The target was a DUF3310 domain-containing protein.

Target sequence: MSNTVEHPSHYNIGKYEVIDVINDWRLNFQLGNAIKYIARAGRKDPSKTVEDLEKARFYIDYEINRLKGGGEK

Starting antibody Fv, with its heavy (H:) and light (L:) chains each numbered sequentially: VH: EVKLVESGGGLVQPGGSLRLSCATSGFTFKYSFNAWVRQPPGKALEWLAFIVSNKKISTTDYSASVKGRFTISRDNSQSILYLQMNTLRAEDSATYYCARPNIKLNNFGYWGQGTLVTVSA VL: QVLMTQTPLSLPVSLGDQASISCRSSQSLLASDGNIYLEWYLQKPGQSPKLLIYKASNRASGVPDRFSGSGSGTDFTLKISRVEAEDLGVYYCFQRYESPFTFGGGTKLEIK

The predicted pose of the binder on its target:
Amino acid sequence: MSNTVEHPSHYNIGKYEVIDVINDWRLNFQLGNAIKYIARAGRKDPSKTVEDLEKARFYIDYEINRLKGGGEK
Amino acid sequence: EVKLVESGGGLVQPGGSLRLSCATSGFTFKYSFNAWVRQPPGKALEWLAFIVSNKKISTTDYSASVKGRFTISRDNSQSILYLQMNTLRAEDSATYYCARPNIKLNNFGYWGQGTLVTVSA
Amino acid sequence: QVLMTQTPLSLPVSLGDQASISCRSSQSLLASDGNIYLEWYLQKPGQSPKLLIYKASNRASGVPDRFSGSGSGTDFTLKISRVEAEDLGVYYCFQRYESPFTFGGGTKLEIK
Repeated sequence: MSNTVEHPSHYNIGKYEVIDVINDWRLNFQLGNAIKYIARAGRKDPSKTVEDLEKARFYIDYEINRLKGGGEK
Repeated sequence: EVKLVESGGGLVQPGGSLRLSCATSGFTFKYSFNAWVRQPPGKALEWLAFIVSNKKISTTDYSASVKGRFTISRDNSQSILYLQMNTLRAEDSATYYCARPNIKLNNFGYWGQGTLVTVSA
Repeated sequence: QVLMTQTPLSLPVSLGDQASISCRSSQSLLASDGNIYLEWYLQKPGQSPKLLIYKASNRASGVPDRFSGSGSGTDFTLKISRVEAEDLGVYYCFQRYESPFTFGGGTKLEIK
């Protein structure tokens, strides 16, 4: 958990910071990043909302690929 | 076979810039996860940055020690990983390694041989 | 940031001895997927790091069975049942649970 200069306002709009959710839920790297990008979509830079959602979907797809036995063959 | 080869190290003055390259081979990629790690002489390994990408999307993250000064990037068409290092300091002197995971096993099982960067006046 | 603390810093042994290296993390490395995101690396003099153990206890391909890893949350151990000369070098634990990823400070295994 990085909590020094890594508390941008777009992750702390609600009652919980996104890093606290990631750690409380024990999310792995891929799913933690997916939640991170969901949390920032429309908040960090509204003009990049679709881009952030695409990054969230990217990490979900990455984890699905890993679970199906995909690799770097 | 999986192979990673770093290049671009050398002697540079403080405040200068240097770009490291890591050529990768033996992969067929849908997803690429690449990292840079460094080791100052006689000291511990330090993770610096990652890039995770496919043909359209890339995401990056950096250690606090290099954020804002270093940029990781990747040319998907040539399978080359880069580390652009700006505003170099004496404490950036190290051997720089590229590394990547086996995505299925979720570990950093593949490393290059390293390239030496020396920052001194 | 997850802090990784290795002990000892230096571990002199005789050939054939058992060696034990400790690594502690500032938070649990166990994810809800059931995996423990803790790795062990050996760096021999003049060489790149080599993966020994992933997911706390799984040996990487080609790693002899005299190497074993254990641990479940924040306390991890690497054991070498019978040290051989080729085992000399610096051992690092590494967490890949949370970015920024972090290494331990290293443990130098040296033959007396």

All structures and changes in binding described here came from prediction, not from measurement.

## Mutant 1

L:Ala31Arg, in CDR-L1, was predicted to destabilize the complex greatly. The alanine had rested against Asn28 in a target loop (residues without a prefix are the target's). With arginine, the antibody could not be placed reliably, perhaps because this spot had little room for a long, charged side chain. The starting design remained the template, the best design so far.

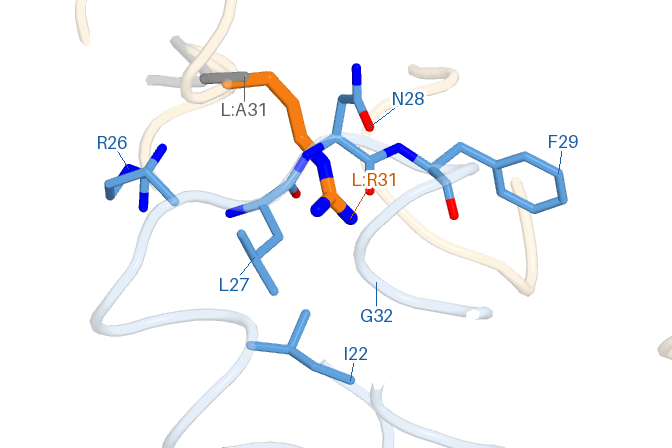
L:Ala31Arg overlaid on the earlier pose near Arg26, Leu27 and Asn28, with the old side chain gray, the new one orange and target residues blue. In every panel, a dashed line is a polar contact in that particular model; the description keeps to bonds found in a majority of the models.

## Mutant 2

L:Tyr97Leu with L:Glu98Thr, in CDR-L3, gave a predicted gain and became the template. The tyrosine had packed against Arg26, whereas leucine only grazed Leu27, Asn28 and Phe29. The glutamate's hydrogen bond to Asn23 disappeared, and threonine found no lasting partner. These contacts did not explain the improvement.

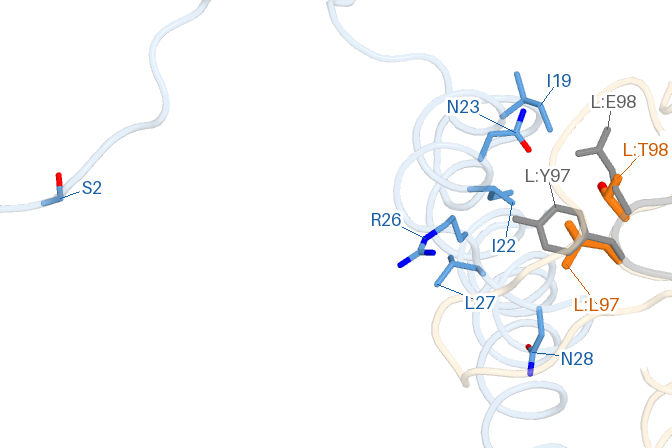
L:Tyr97Leu and L:Glu98Thr beside Asn23, Arg26, Leu27 and Asn28.

## Mutant 3

H:Ile57Pro with H:Ser58Thr, in CDR-H2, was a far poorer predicted binder. The isoleucine had lain against Phe58 on a target helix, and the serine had brushed Lys55. The mutant had no dependable pose. Proline restricts the backbone and lacks an amide hydrogen, so it may have distorted the loop, although it was not tested alone.

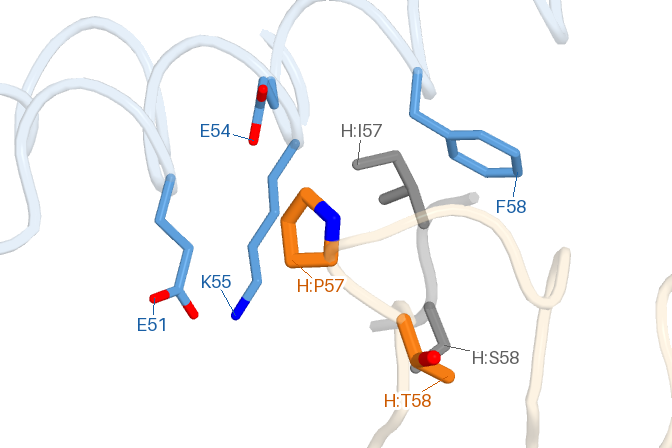
H:Ile57Pro and H:Ser58Thr near Glu54, Lys55 and Phe58.

## Mutant 4

H:Ile57Phe with H:Arg100Asn produced a predicted loss. The larger ring kept the Phe58 contact and also reached Glu54 and Lys55. In CDR-H3, however, the neutral asparagine gave up arginine's salt bridge to Glu72. A backbone hydrogen bond from H:Lys30 to Glu72 also went, as did H:Thr59's packing on Tyr37. Broader contact at one position evidently did not ensure a better design.

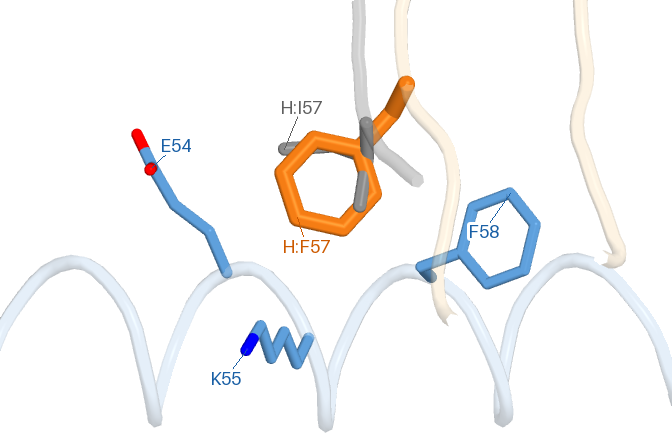
H:Ile57Phe with Glu54, Lys55 and Phe58.

## Mutant 5

H:Phe27Tyr with H:Ser58Thr left predicted binding about the same, and neither edit was kept. Neither ring at this CDR-H1 position held a steady contact, and threonine skimmed Lys55 as serine had. The H:Lys30 bond to Glu72 was lost at no apparent cost. Tolerance of threonine here pointed toward proline as the trouble in mutant 3.

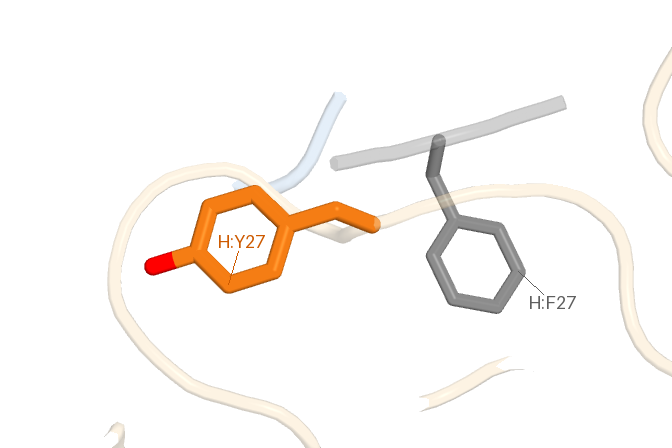
H:Phe27Tyr, with the old binder overlaid on the new pose and no target residue close enough to draw.

## Mutant 6

H:Phe27Arg made no appreciable difference to predicted binding, so the template stood. Arginine could in principle pair with Glu72, but it made only glancing contact, where phenylalanine had made no consistent one. The H:Lys30 bond to Glu72 and H:Val52's packing on Tyr59 dropped out. Position H:27 appeared peripheral.

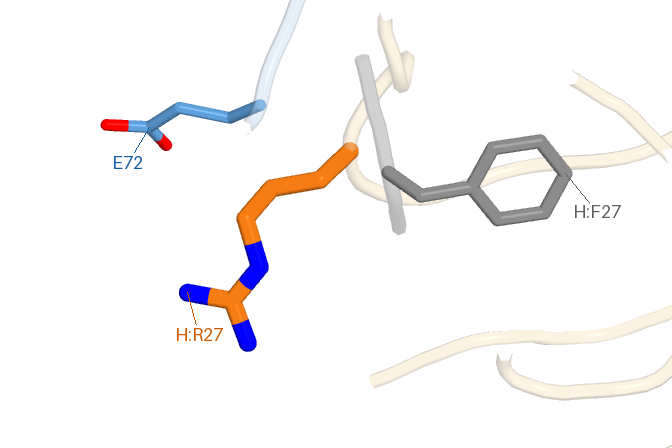
H:Phe27Arg near Glu72.

## Mutant 7

H:Val52Ala, in CDR-H2, was predicted to stabilize the complex and was carried forward. Valine had packed against three helical aromatics, Phe58, Tyr59 and Tyr62, and alanine retained the first two. A small nonpolar side chain seemed sufficient for this patch, though the contacts did not show why trimming it helped in this template.

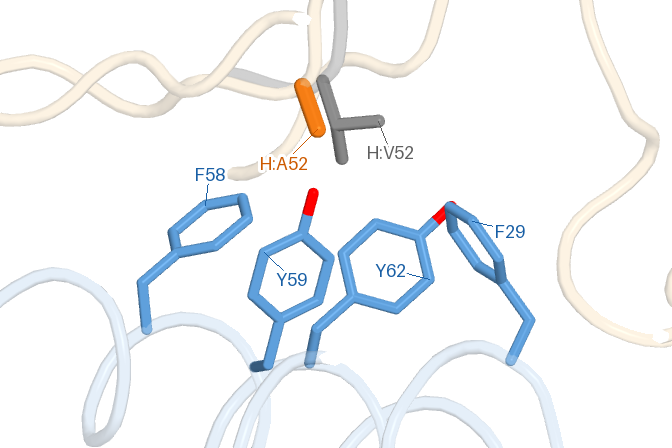
H:Val52Ala among Phe29, Phe58, Tyr59 and Tyr62.

## Mutant 8

H:Tyr31Met with H:Thr59Tyr brought a large predicted loss. In CDR-H1, the tyrosine had spanned Phe58, Asp61, Tyr62 and Asn65, and methionine no longer reached Asn65. In CDR-H2, the threonine had packed against Tyr37, Lys55 and Tyr59 and hydrogen-bonded to Tyr59. Its bulky replacement touched Phe58 but lost both Tyr37 and the bond. Giving up either a broad, flat ring or a well-placed small hydroxyl could have been costly.

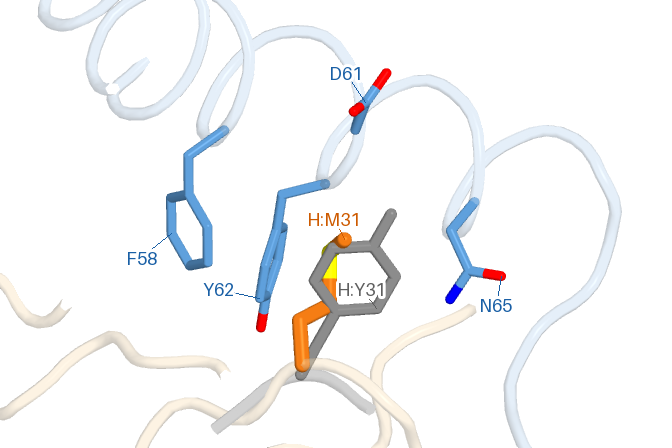
H:Tyr31Met against Phe58, Asp61, Tyr62 and Asn65.

## Mutant 9

L:Leu97Gly made a much poorer predicted binder. In the template, the leucine's backbone had hydrogen-bonded to that of Phe29, whereas glycine merely brushed Asn28 and Phe29. H:Lys104 also left Gly69, and a new bond from L:Gln27 to Asn23 did not compensate. Glycine can make the same backbone bonds as leucine, so the likelier problem was a more flexible, less well-packed CDR-L3.

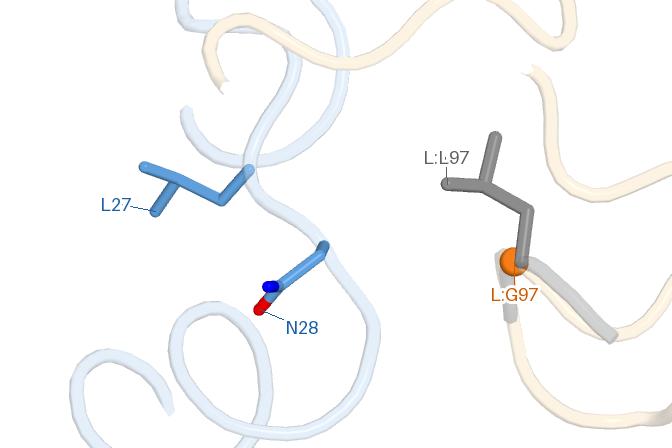
L:Leu97Gly near Leu27 and Asn28.

## Mutant 10

H:Ala52Val with L:Tyr37Phe was predicted to destabilize the complex. Valine contacted Phe29, Phe58 and Tyr62, in place of alanine's Phe58 and Tyr59. In CDR-L1, phenylalanine still packed against Asn28, despite lacking the hydroxyl. L:Asp33 gained a salt bridge to Arg66, but L:Ser32 lost a hydrogen bond to the Arg26 backbone and H:Ile57 left Lys55. The loss could not be assigned to one edit.

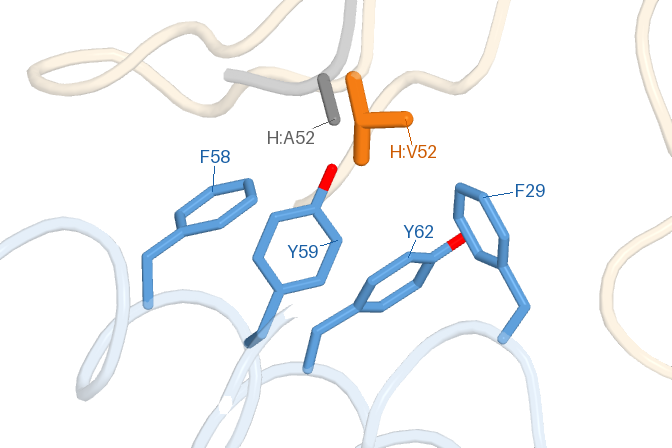
H:Ala52Val beside Phe29, Phe58, Tyr59 and Tyr62.

## Mutant 11

H:Ser58Ile with H:Ile103Leu was roughly neutral for predicted binding and was not adopted. Position H:58 again only skimmed Lys55, consistent with a minor role. In CDR-H3, isoleucine had packed against Tyr62 and Arg66, while leucine lightly touched Tyr62, Gly71 and Glu72. H:Ala52 lost Tyr59 and H:Thr59 lost Tyr37, so this arrangement seemed to tolerate somewhat looser packing.

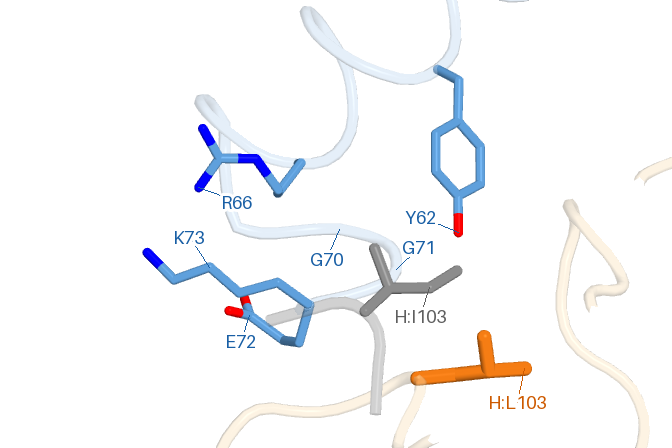
H:Ile103Leu near Tyr62, Arg66, Gly71 and Glu72.

## Mutant 12

H:Tyr31Asn with L:Phe101Tyr led to a severe predicted loss. H:Tyr31 had covered the helix from Phe58 to Asn65, and L:Phe101, in CDR-L3, had packed against Phe29. No trustworthy pose emerged for the mutant. A short, polar asparagine would cover that helix poorly, and an added hydroxyl might be unwelcome beside Phe29, but the two effects were not separated.

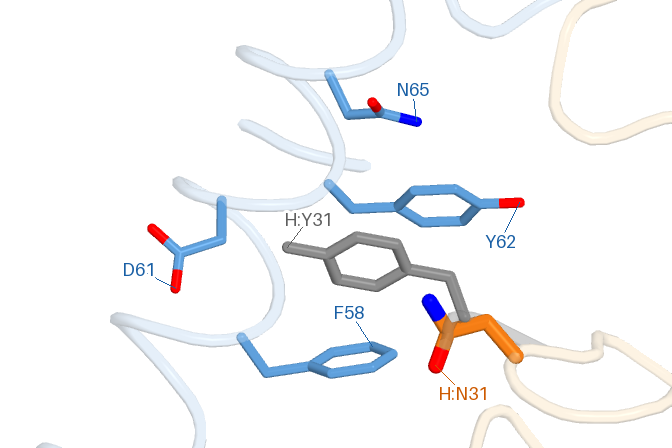
H:Tyr31Asn with Phe58, Asp61, Tyr62 and Asn65.

## Mutant 13

H:Phe29Ser with L:Arg96Leu was a better predicted binder and became the template. The CDR-H1 phenylalanine had lacked a steady contact, whereas serine made a backbone-to-backbone hydrogen bond with Lys73. Like the arginine before it, the CDR-L3 leucine only grazed the target's Phe29. H:Asn106 gained a hydrogen bond to Gln30, while the H:Arg100 salt bridge to Glu72 disappeared and so seemed dispensable. Shedding an idle ring, or a charge near an aromatic patch, may have helped.

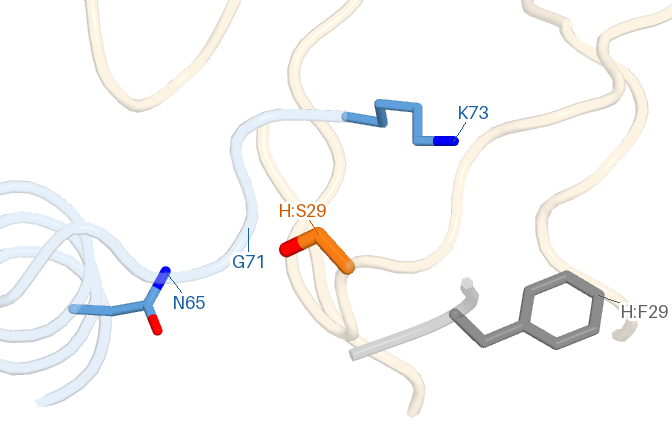
H:Phe29Ser near Asn65, Gly71 and Lys73, with the old binder overlaid on the new pose.

## Mutant 14

H:Lys104His with L:Ala31Asp was predicted to destabilize the complex sharply. Both new residues kept the old contacts, with Gly69 and Asn28 respectively, and L:Ser99 gained packing on Phe29. Yet CDR-L1 lost hydrogen bonds from L:Ser32 to the Arg26 backbone and from L:Asp33 to Asn28. Together with mutant 1, this suggested that L:31 suited a small, uncharged residue, although histidine may have shared the blame.

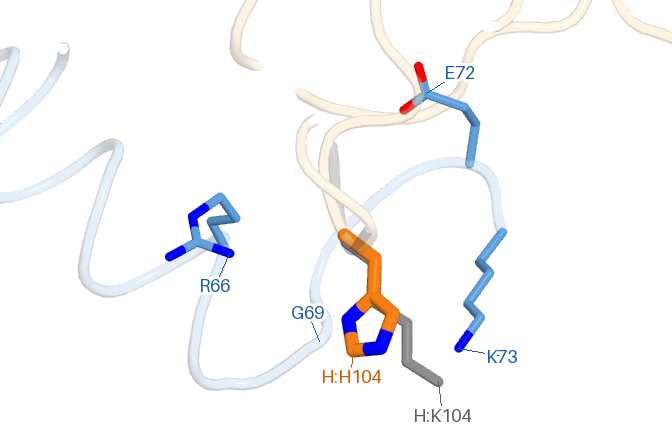
H:Lys104His beside Arg66, Gly69, Glu72 and Lys73.

## Mutant 15

H:Ala52Val with H:Pro101Val yielded a predicted gain, and both edits entered the template. The restored H:Val52 added Tyr62 to alanine's Phe58 and Tyr59 contacts. H:Val101 lightly touched Tyr62, as proline had, and also Glu72. H:Ile103 gained a backbone hydrogen bond to Glu72, while L:Leu97 lost its bond to Phe29. Removing proline may have let CDR-H3 settle differently. Given mutants 7 and 10, the preference at H:52 probably depended on the surrounding residues.

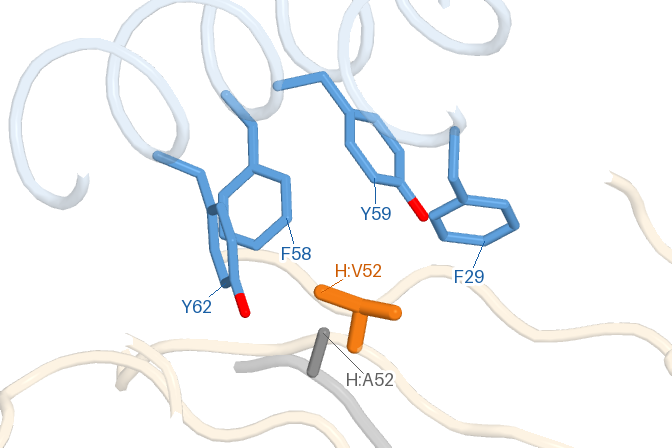
H:Ala52Val against Phe29, Phe58, Tyr59 and Tyr62.

## Mutant 16

H:Thr59Gly with H:Asn102Pro was a far poorer predicted binder. Glycine barely reached Tyr59, forfeiting threonine's hydrogen bond and its packing against Tyr37, Lys55 and Tyr59. Proline packed against Glu72, which asparagine had only brushed. H:Val52 traded Tyr59 for Phe29, and new polar contacts from L:Asp33 to Arg66 and L:Tyr37 to Asn28 did not rescue the design. As in mutant 8, losing the threonine was a plausible cause, though proline could also have strained CDR-H3.

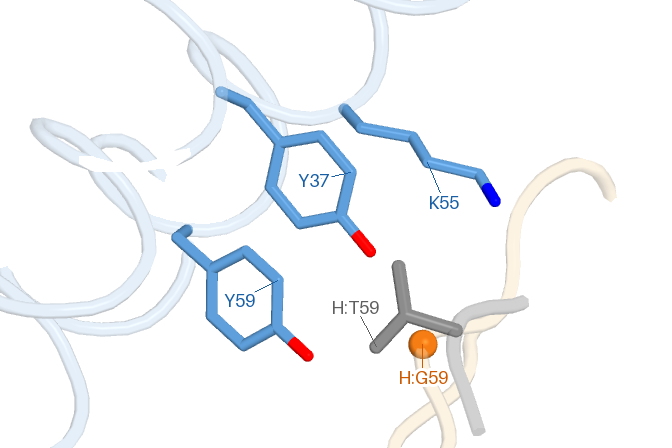
H:Thr59Gly near Tyr37, Lys55 and Tyr59.

## The final design

Mutant 15 was the best overall, a far better predicted binder than the start, with a confidently modelled interface. It carried H:Phe29Ser, H:Pro101Val, L:Arg96Leu, L:Tyr97Leu and L:Glu98Thr, and H:52 had returned to valine.

Final sequence: VH: EVKLVESGGGLVQPGGSLRLSCATSGFTSKYSFNAWVRQPPGKALEWLAFIVSNKKISTTDYSASVKGRFTISRDNSQSILYLQMNTLRAEDSATYYCARVNIKLNNFGYWGQGTLVTVSA VL: QVLMTQTPLSLPVSLGDQASISCRSSQSLLASDGNIYLEWYLQKPGQSPKLLIYKASNRASGVPDRFSGSGSGTDFTLKISRVEAEDLGVYYCFQLLTSPFTFGGGTKLEIK

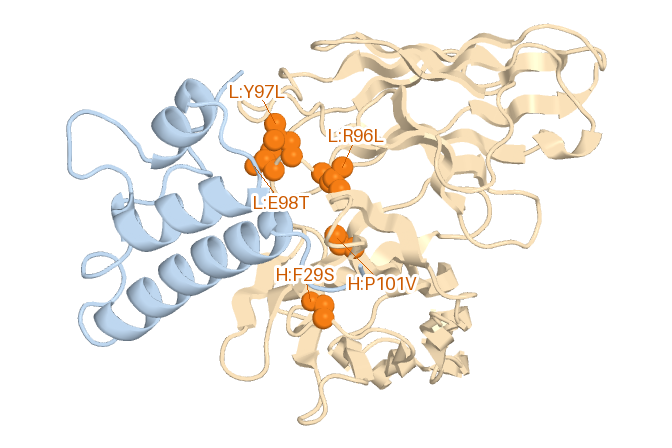
The whole final complex, with the target pale blue, the binder pale orange and side chains that differ from the start as orange spheres.

## What this target wanted

The predictions favored nonpolar cover for the helical aromatics Phe58, Tyr59 and Tyr62: a broad ring at H:31, alanine or valine at H:52, and aliphatic side chains at H:57 and H:103. At H:59 they favored threonine, compact and able to hydrogen-bond to Tyr59. The target's Phe29 was met by the rings of H:Phe33, H:Phe50 and L:Phe101.

Along the loop from Arg26 to Asn28, the favored arrangement was a small, neutral L:Ala31, hydrogen bonds from L:Ser32 and L:Asp33, and packing from L:Tyr37. Positions H:27 and H:58 appeared permissive, and salt bridges were a poor guide to the outcome.

The predictions argued against arginine at L:31 and glycine at L:97. With less certainty, because those edits came in pairs, they also argued against aspartate at L:31, proline at H:57 or H:102, and replacing H:Tyr31 or H:Thr59.